# A nanobody against a Bacteroidota winged helix-turn-helix regulator

The binder covers a mostly helical surface of a winged helix-turn-helix transcriptional regulator from Bacteroidota, where exposed phenylalanines lie among charged and polar side chains. It is a 124-residue nanobody that uses both its CDR loops and its framework. The structures and binding effects described here come from prediction, so they are informed guesses rather than measurements.

Target sequence: MRRDVFQAIADPTRRQILMSLTRERKPVNALADQFEMTRQAVSFHLKFLQECGVISEEQEGRERFCQLEADKLSDVADWIEPFRKL

Starting binder: EVQLVESGGGLVRAGGSLRLSCAASLRTYTFSSLDYGWFRQDPGKEREFVAAIYSIGNSTSYPDSVKGRFTISKDNARNAVYLQMNNLKPEDTAVYYCAVMIPNPRLGRSQLYWGQGTQVTVSS

In silico complex, binder last:
Amino acid sequence: MRRDVFQAIADPTRRQILMSLTRERKPVNALADQFEMTRQAVSFHLKFLQECGVISEEQEGRERFCQLEADKLSDVADWIEPFRKL
Amino acid sequence: EVQLVESGGGLVRAGGSLRLSCAASLRTYTFSSLDYGWFRQDPGKEREFVAAIYSIGNSTSYPDSVKGRFTISKDNARNAVYLQMNNLKPEDTAVYYCAVMIPNPRLGRSQLYWGQGTQVTVSS
Repeated sequence: MRRDVFQAIADPTRRQILMSLTRERKPVNALADQFEMTRQAVSFHLKFLQECGVISEEQEGRERFCQLEADKLSDVADWIEPFRKL
Repeated sequence: EVQLVESGGGLVRAGGSLRLSCAASLRTYTFSSLDYGWFRQDPGKEREFVAAIYSIGNSTSYPDSVKGRFTISKDNARNAVYLQMNNLKPEDTAVYYCAVMIPNPRLGRSQLYWGQGTQVTVSS
């Protein structure tokens, strides 16, 4: 079941996670270390982001990597664009 | 100050059902504005995600291992979170923890706060 992409970006921690993924995909451990958060706290947010379709997970060996699905964020960009001229 | 108190754990035979409750005491935050979850833990292992209910839209999330069998819900009038567990399996045996995600807008981060846990044991 897919959730609204605007819900994905409503939380500041989730926005920071998405920004971190713009450069490269990352395993959950790396995100936890980067934000000084427990694995459980990061997983809580990652599950929400996955339900929104803005990230995906890929298994490589023993690691699960999270990667950005940037094309879903274009809906946000399209919604914002009219406000930029005001 | 945040306090979470779990209840409803116990012994149940495989295939049975159990309902966990989590009473939240919150001073600074409105109960309905926060995100809640359930985690579980086997001895010597990390706590694992079981269910979440998010304040926005009351949407829920579950891992595949419990999807279709477990249901998280909340009662805003009673400041309570619930986990209905159906078709229980021996693999569901664990200590179950209620959790709440508390935002810190100054730092731009959120942290999980935990209850003390309630034991669920599923016998074959």

Numbering is sequential along each chain, with no antibody scheme. Every substitution is in the binder, and each candidate is built on the running best, initially the starting design.

## The CDR2 edge

The first candidate, p.Ser61Tyr, replaces a serine that hydrogen-bonds to target Glu51. In this variant, predicted recognition of the target is about equal to that of the running best. Tyr61 packs on target Lys47 and Glu51, but the hydrogen bond goes, as does the packing of binder Ser59 on target Arg3. Gains and losses seem to cancel, and Ser61 stays.

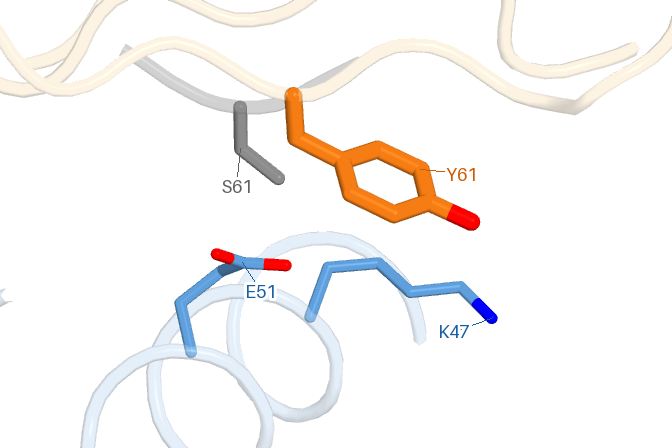
The p.Ser61Tyr site with target Lys47 and Glu51, showing the old side chain in gray, the new one in orange and target residues in blue. Only one of the repeated predictions is pictured each time, with dashes for its possible hydrogen bonds; the text follows the consensus of the predictions, so the two can differ.

Next, p.Ser59Thr alters a serine that hydrogen-bonds to target Arg3 and rests against it. The variant shows greatly improved predicted binding and becomes the running best. Thr59 packs on target Phe48 instead. Its extra methyl group plausibly suits the aromatic ring, though this one contact hardly explains so large a gain.

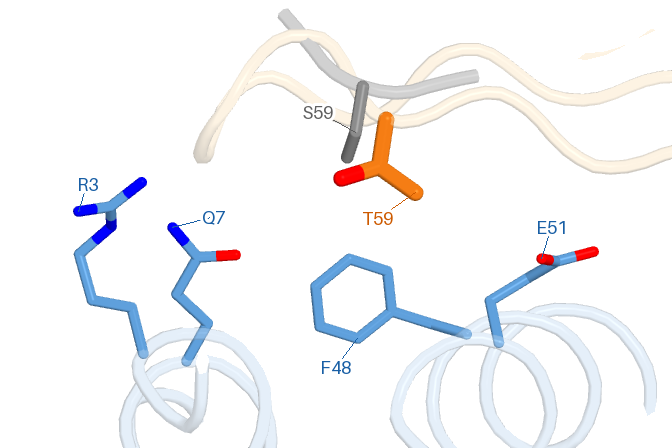
The p.Ser59Thr site with target Arg3, Gln7, Phe48 and Glu51.

The substitution p.Tyr54Phe removes the hydroxyl from a tyrosine that packs on target Phe44 and Phe48 and hydrogen-bonds to the Phe44 backbone. The modelled interaction loses strength against the running best. Phe54 keeps both ring contacts and adds target Lys47, but the hydrogen bond is gone. Binder Thr59 also leaves target Phe48, and binder Ser61 leaves target Glu51. These CDR2 losses apparently outweigh new contacts from binder Arg47 to target Gln40 and binder Ser110 to target Asp11, so Tyr54 is retained.

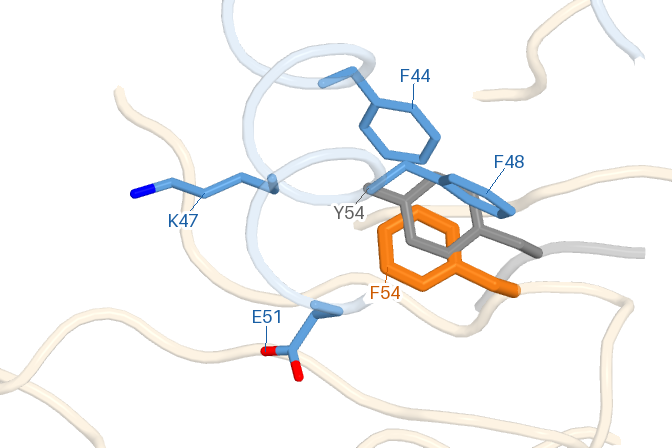
The p.Tyr54Phe site with target Phe44, Lys47, Phe48 and Glu51.

## Around target Phe44 and its neighbours

One candidate pairs p.Gly37Asp in CDR1 with p.Ser110Asp in CDR3. The glycine only grazes target Phe44, while the serine makes a backbone hydrogen bond to target Thr13. Benchmarked against the running best, the pair ranks far lower for predicted binding and is dropped. No reliable bound structure emerges. Asp37 could bury a charge beside a ring, and Asp110 could repel target Asp11, but the two effects cannot be separated.

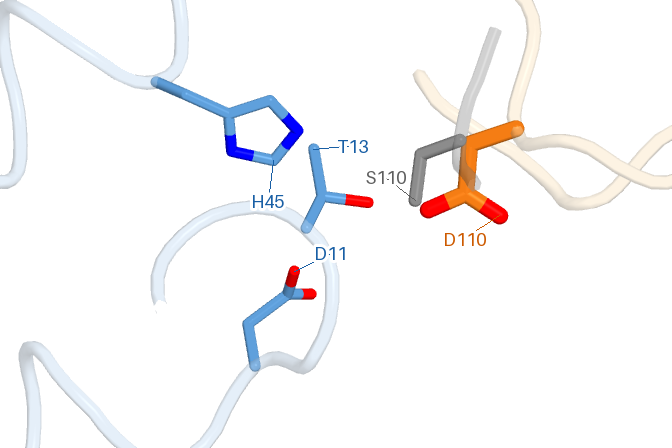
The p.Ser110Asp site, overlaid on the earlier design's pose, with target Asp11, Thr13 and His45.

Another combines p.Tyr54Leu with p.Thr59Ser, changing the tyrosine on target Phe44 and Phe48 and the threonine on Phe48. The computed binding verdict is much worse, and neither is kept. The model cannot place this binder with confidence. Restoring Ser59 already undoes a large gain, so the cost of Leu54 itself is unclear.

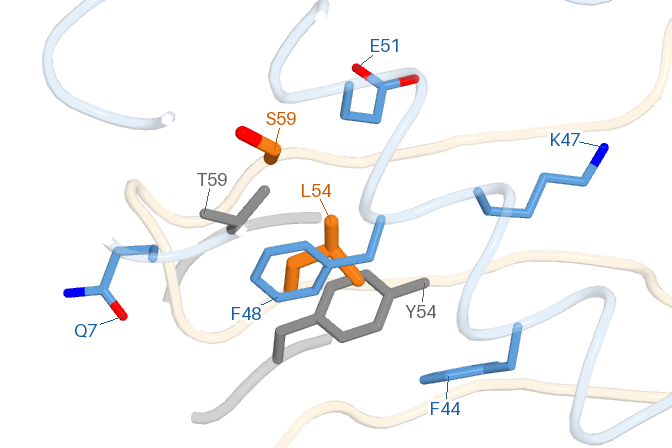
The p.Tyr54Leu and p.Thr59Ser sites with target Gln7, Phe44, Lys47, Phe48 and Glu51.

The substitution p.Ala52Leu enlarges a CDR2 residue that sits against target Phe44. Predicted recognition is poorer than in the running best. Leu52 touches target Phe44 and Lys47, but in CDR3, binder Met101 loses target His45 and binder Ser110 loses its bond to target Thr13. The extra bulk may shift how the nanobody sits, and Ala52 stays.

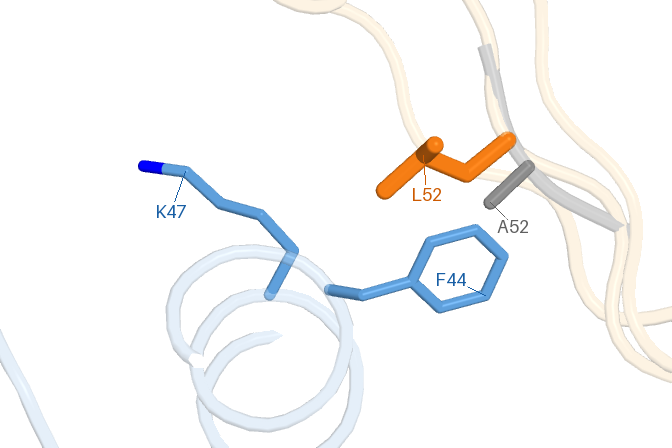
The p.Ala52Leu site with target Phe44 and Lys47.

With p.Thr60Arg, a long cationic side chain replaces a CDR2 threonine that scarcely reaches target Glu51. The variant shows essentially unchanged predicted binding and is not adopted. Arg60 makes equally marginal contact and forms no salt bridge, suggesting that a nearby opposite charge is of little use without suitable geometry.

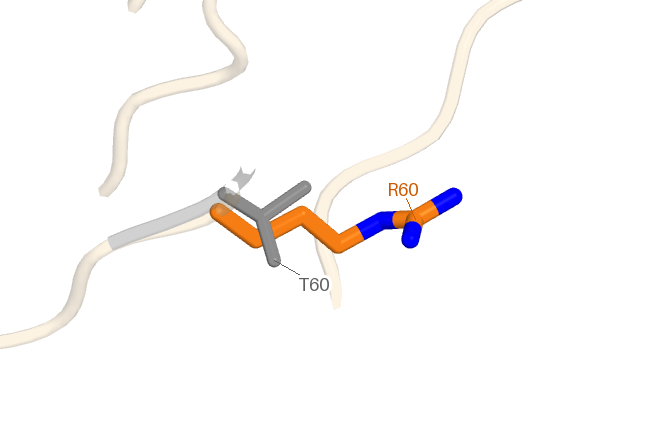
The p.Thr60Arg site, with no target residue close enough to be drawn.

The next candidate carries p.Ala52Arg and p.Ser61Asp. The alanine packs on target Phe44, and the serine both hydrogen-bonds to and packs on target Glu51. The modelled interaction loses a great deal of strength against the running best, and the pair is discarded. There is no dependable pose to inspect. Arg52 may crowd the site, as leucine seemed to, and Asp61 may repel target Glu51; either or both could be responsible.

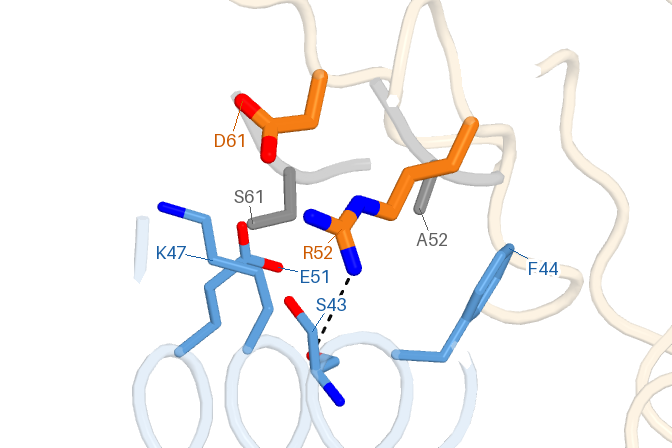
The p.Ala52Arg and p.Ser61Asp sites with target Ser43, Phe44, Lys47 and Glu51.

## CDR3 and the periphery

The substitution p.Leu112Trp changes a CDR3 leucine nestled against target Gln40, Ala41 and Phe44. Against the running best, it ranks far lower for predicted binding. No convincing complex is found, probably because the large, rigid indole cannot fit the space that leucine fills. Leu112 stays.

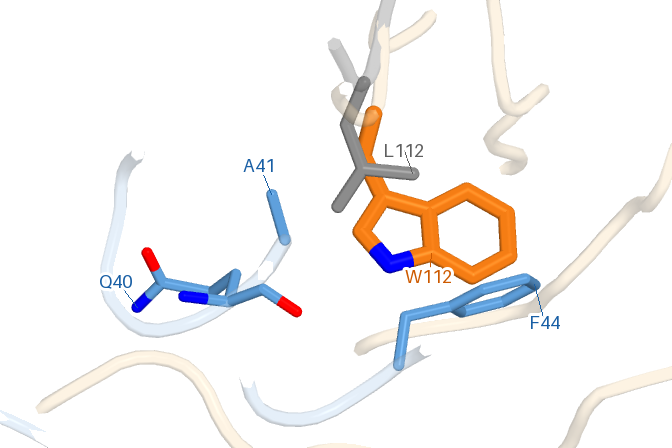
The p.Leu112Trp site, overlaid on the earlier design's pose, with target Gln40, Ala41 and Phe44.

The pair p.Tyr29Phe in CDR1 and p.Gln111Glu in CDR3 alters residues with no consistent target contact. The computed binding verdict is roughly steady, and the running best stands. Neither new side chain engages the target consistently either, which likely explains why removing a hydroxyl and adding a charge matter so little.

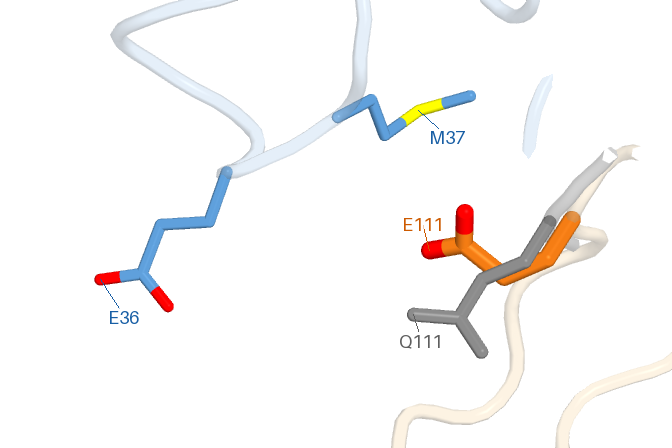
The p.Gln111Glu site with target Glu36 and Met37.

## CDR2 against target Phe48

With p.Tyr54Ile, an aliphatic side chain replaces the tyrosine that packs on target Phe44 and Phe48 and bonds to the Phe44 backbone. Predicted recognition is far poorer than in the running best, so the substitution is dropped. No trustworthy pose results. Phenylalanine also lacked the hydroxyl yet kept a bound pose, which suggests that the flat ring matters most here.

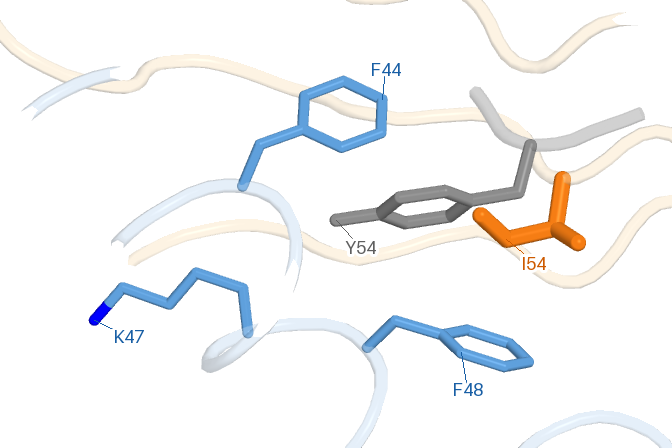
The p.Tyr54Ile site with target Phe44, Lys47 and Phe48.

The substitution p.Gly57Leu adds a side chain where glycine only brushes target Gln7. The variant shows improved predicted binding and becomes the running best. Leu57 packs on target Asp4, Gln7, Phe48 and Cys52, apparently filling an unused patch between helices. Binder Tyr54 gains packing on target Lys47 and Glu51, and binder Ser110 gains a hydrogen bond to target Asp11. Meanwhile, binder Thr59 leaves target Phe48 and binder Met101 leaves target Ala41.

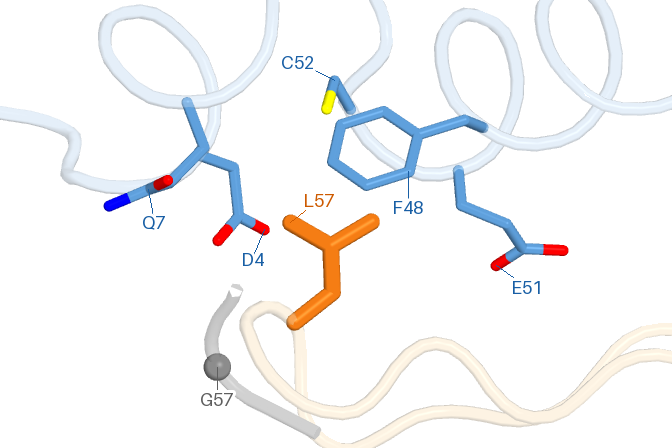
The p.Gly57Leu site with target Asp4, Gln7, Phe48, Glu51 and Cys52.

## Aromatic and charged contacts across the loops

One candidate joins p.Tyr54Phe to p.Ser110Arg. The tyrosine now packs on target Phe44, Lys47, Phe48 and Glu51, with hydrogen bonds to the backbones of both phenylalanines. The serine bonds to target Asp11 and, through its backbone, to target Thr13. The modelled interaction gains strength over the running best, and both substitutions are carried forward.

Phe54 keeps the packing without the hydrogen bonds. Arg110 forms a salt bridge with target Asp11, although it lies close to the like charge of target Arg14. Binder Arg109 moves its hydrogen bond from the backbone of target Phe35 to that of Glu36. The salt bridge is a tempting explanation, since Phe54 alone was unfavourable earlier. However, Leu57 has since changed the surroundings, and neither substitution is tested alone in this background.

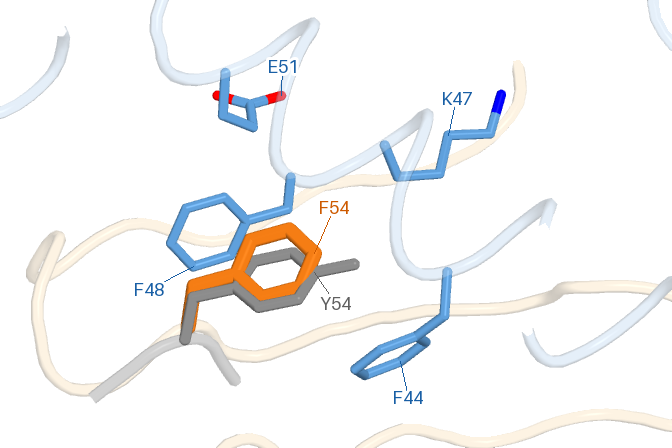
The p.Tyr54Phe site with target Phe44, Lys47, Phe48 and Glu51.

Next come p.Asp35Arg, at a CDR1 aspartate packed on target Phe44, and p.Gly108Pro, at a CDR3 glycine that skims target Pro12. Benchmarked against the running best, the pair ranks far lower for predicted binding and is set aside. The binder has no well-defined placement. Arginine may crowd the target's ring, or proline may distort the loop, but their contributions are unresolved.

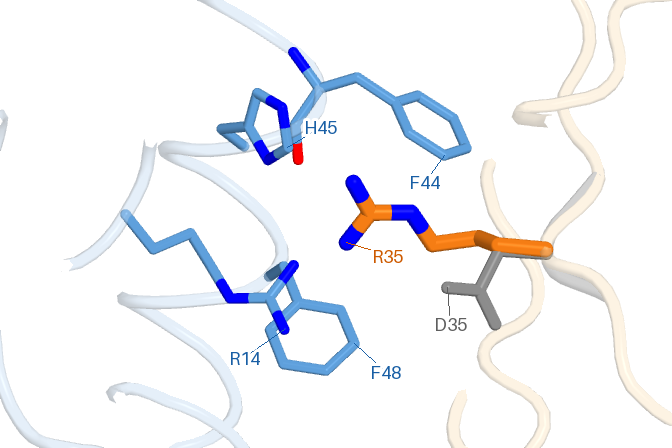
The p.Asp35Arg site, overlaid on the earlier design's pose, with target Arg14, Phe44, His45 and Phe48.

## The CDR3 flank

The substitution p.Leu112Ile moves the branch point of the side chain lying on target Gln40, Ala41 and Phe44. The computed binding verdict is worse, and Leu112 remains. Ile112 touches the same residues, so the contacts do not explain the loss. Taken with the tryptophan result, it suggests a site sensitive to shape as well as size.

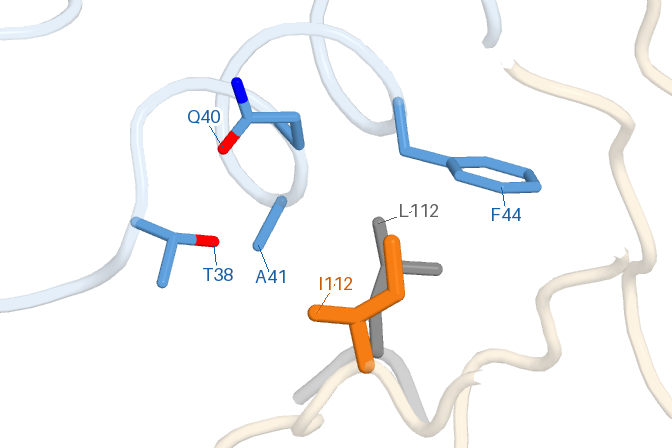
The p.Leu112Ile site with target Thr38, Gln40, Ala41 and Phe44.

The substitution p.Arg109Tyr replaces an arginine that packs on target Met37 and hydrogen-bonds to the backbone of target Glu36. Predicted recognition is poorer than in the running best, and Arg109 is kept. Tyr109 preserves the packing but loses the hydrogen bond, which probably relies on arginine's long, flexible reach.

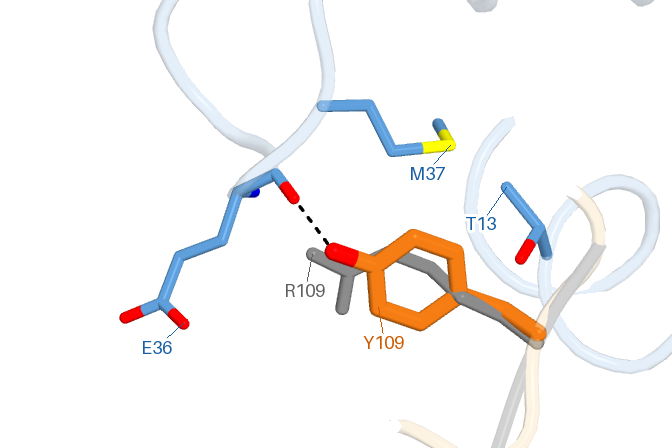
The p.Arg109Tyr site with target Thr13, Glu36 and Met37.

## The assembled interface

The best design overall carries p.Tyr54Phe, p.Gly57Leu, p.Ser59Thr and p.Ser110Arg. Its predicted binding is far better than that of the starting design, and its interface is modelled with confidence.

Final binder: EVQLVESGGGLVRAGGSLRLSCAASLRTYTFSSLDYGWFRQDPGKEREFVAAIFSILNTTSYPDSVKGRFTISKDNARNAVYLQMNNLKPEDTAVYYCAVMIPNPRLGRRQLYWGQGTQVTVSS

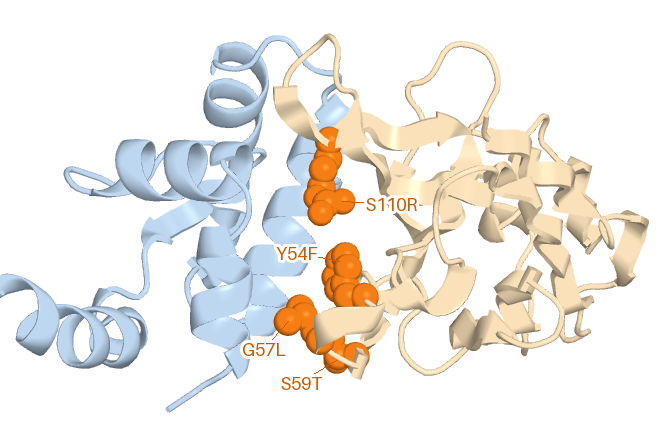
The whole final complex, with the target in pale blue, the binder in pale orange and side chains that differ from the start as orange spheres.

## What this target wants

The predictions favor close, well-fitted packing around target Phe44 and Phe48. In the binder, that means an aromatic ring at 54, a small alanine at 52, and leucine at both 57 and 112. Threonine is preferred over serine at 59, although in the final model it rests on target Glu51. Binder Asp35, Phe39, Phe49, Ile56 and Met101 complete the cover over the two rings.

At the polar rim, the predictions favor Arg109 reaching the backbone of target Glu36 and, less certainly, Arg110 pairing with target Asp11. The binder framework contributes a Glu46 salt bridge to target Arg39, plus Arg47 and Trp114 against target Gln40, none of them varied here. Binder positions 29, 60, 61 and 111 tolerate Phe, Arg, Tyr and Glu respectively, with no clear predicted gain.

The predictions argue against extra bulk at binder position 52, isoleucine or tryptophan at 112, losing the ring at 54, and tyrosine at 109. New charges crowded against target Phe44, and acidic side chains facing target Asp11 or Glu51, also look risky, though that evidence comes only from paired substitutions.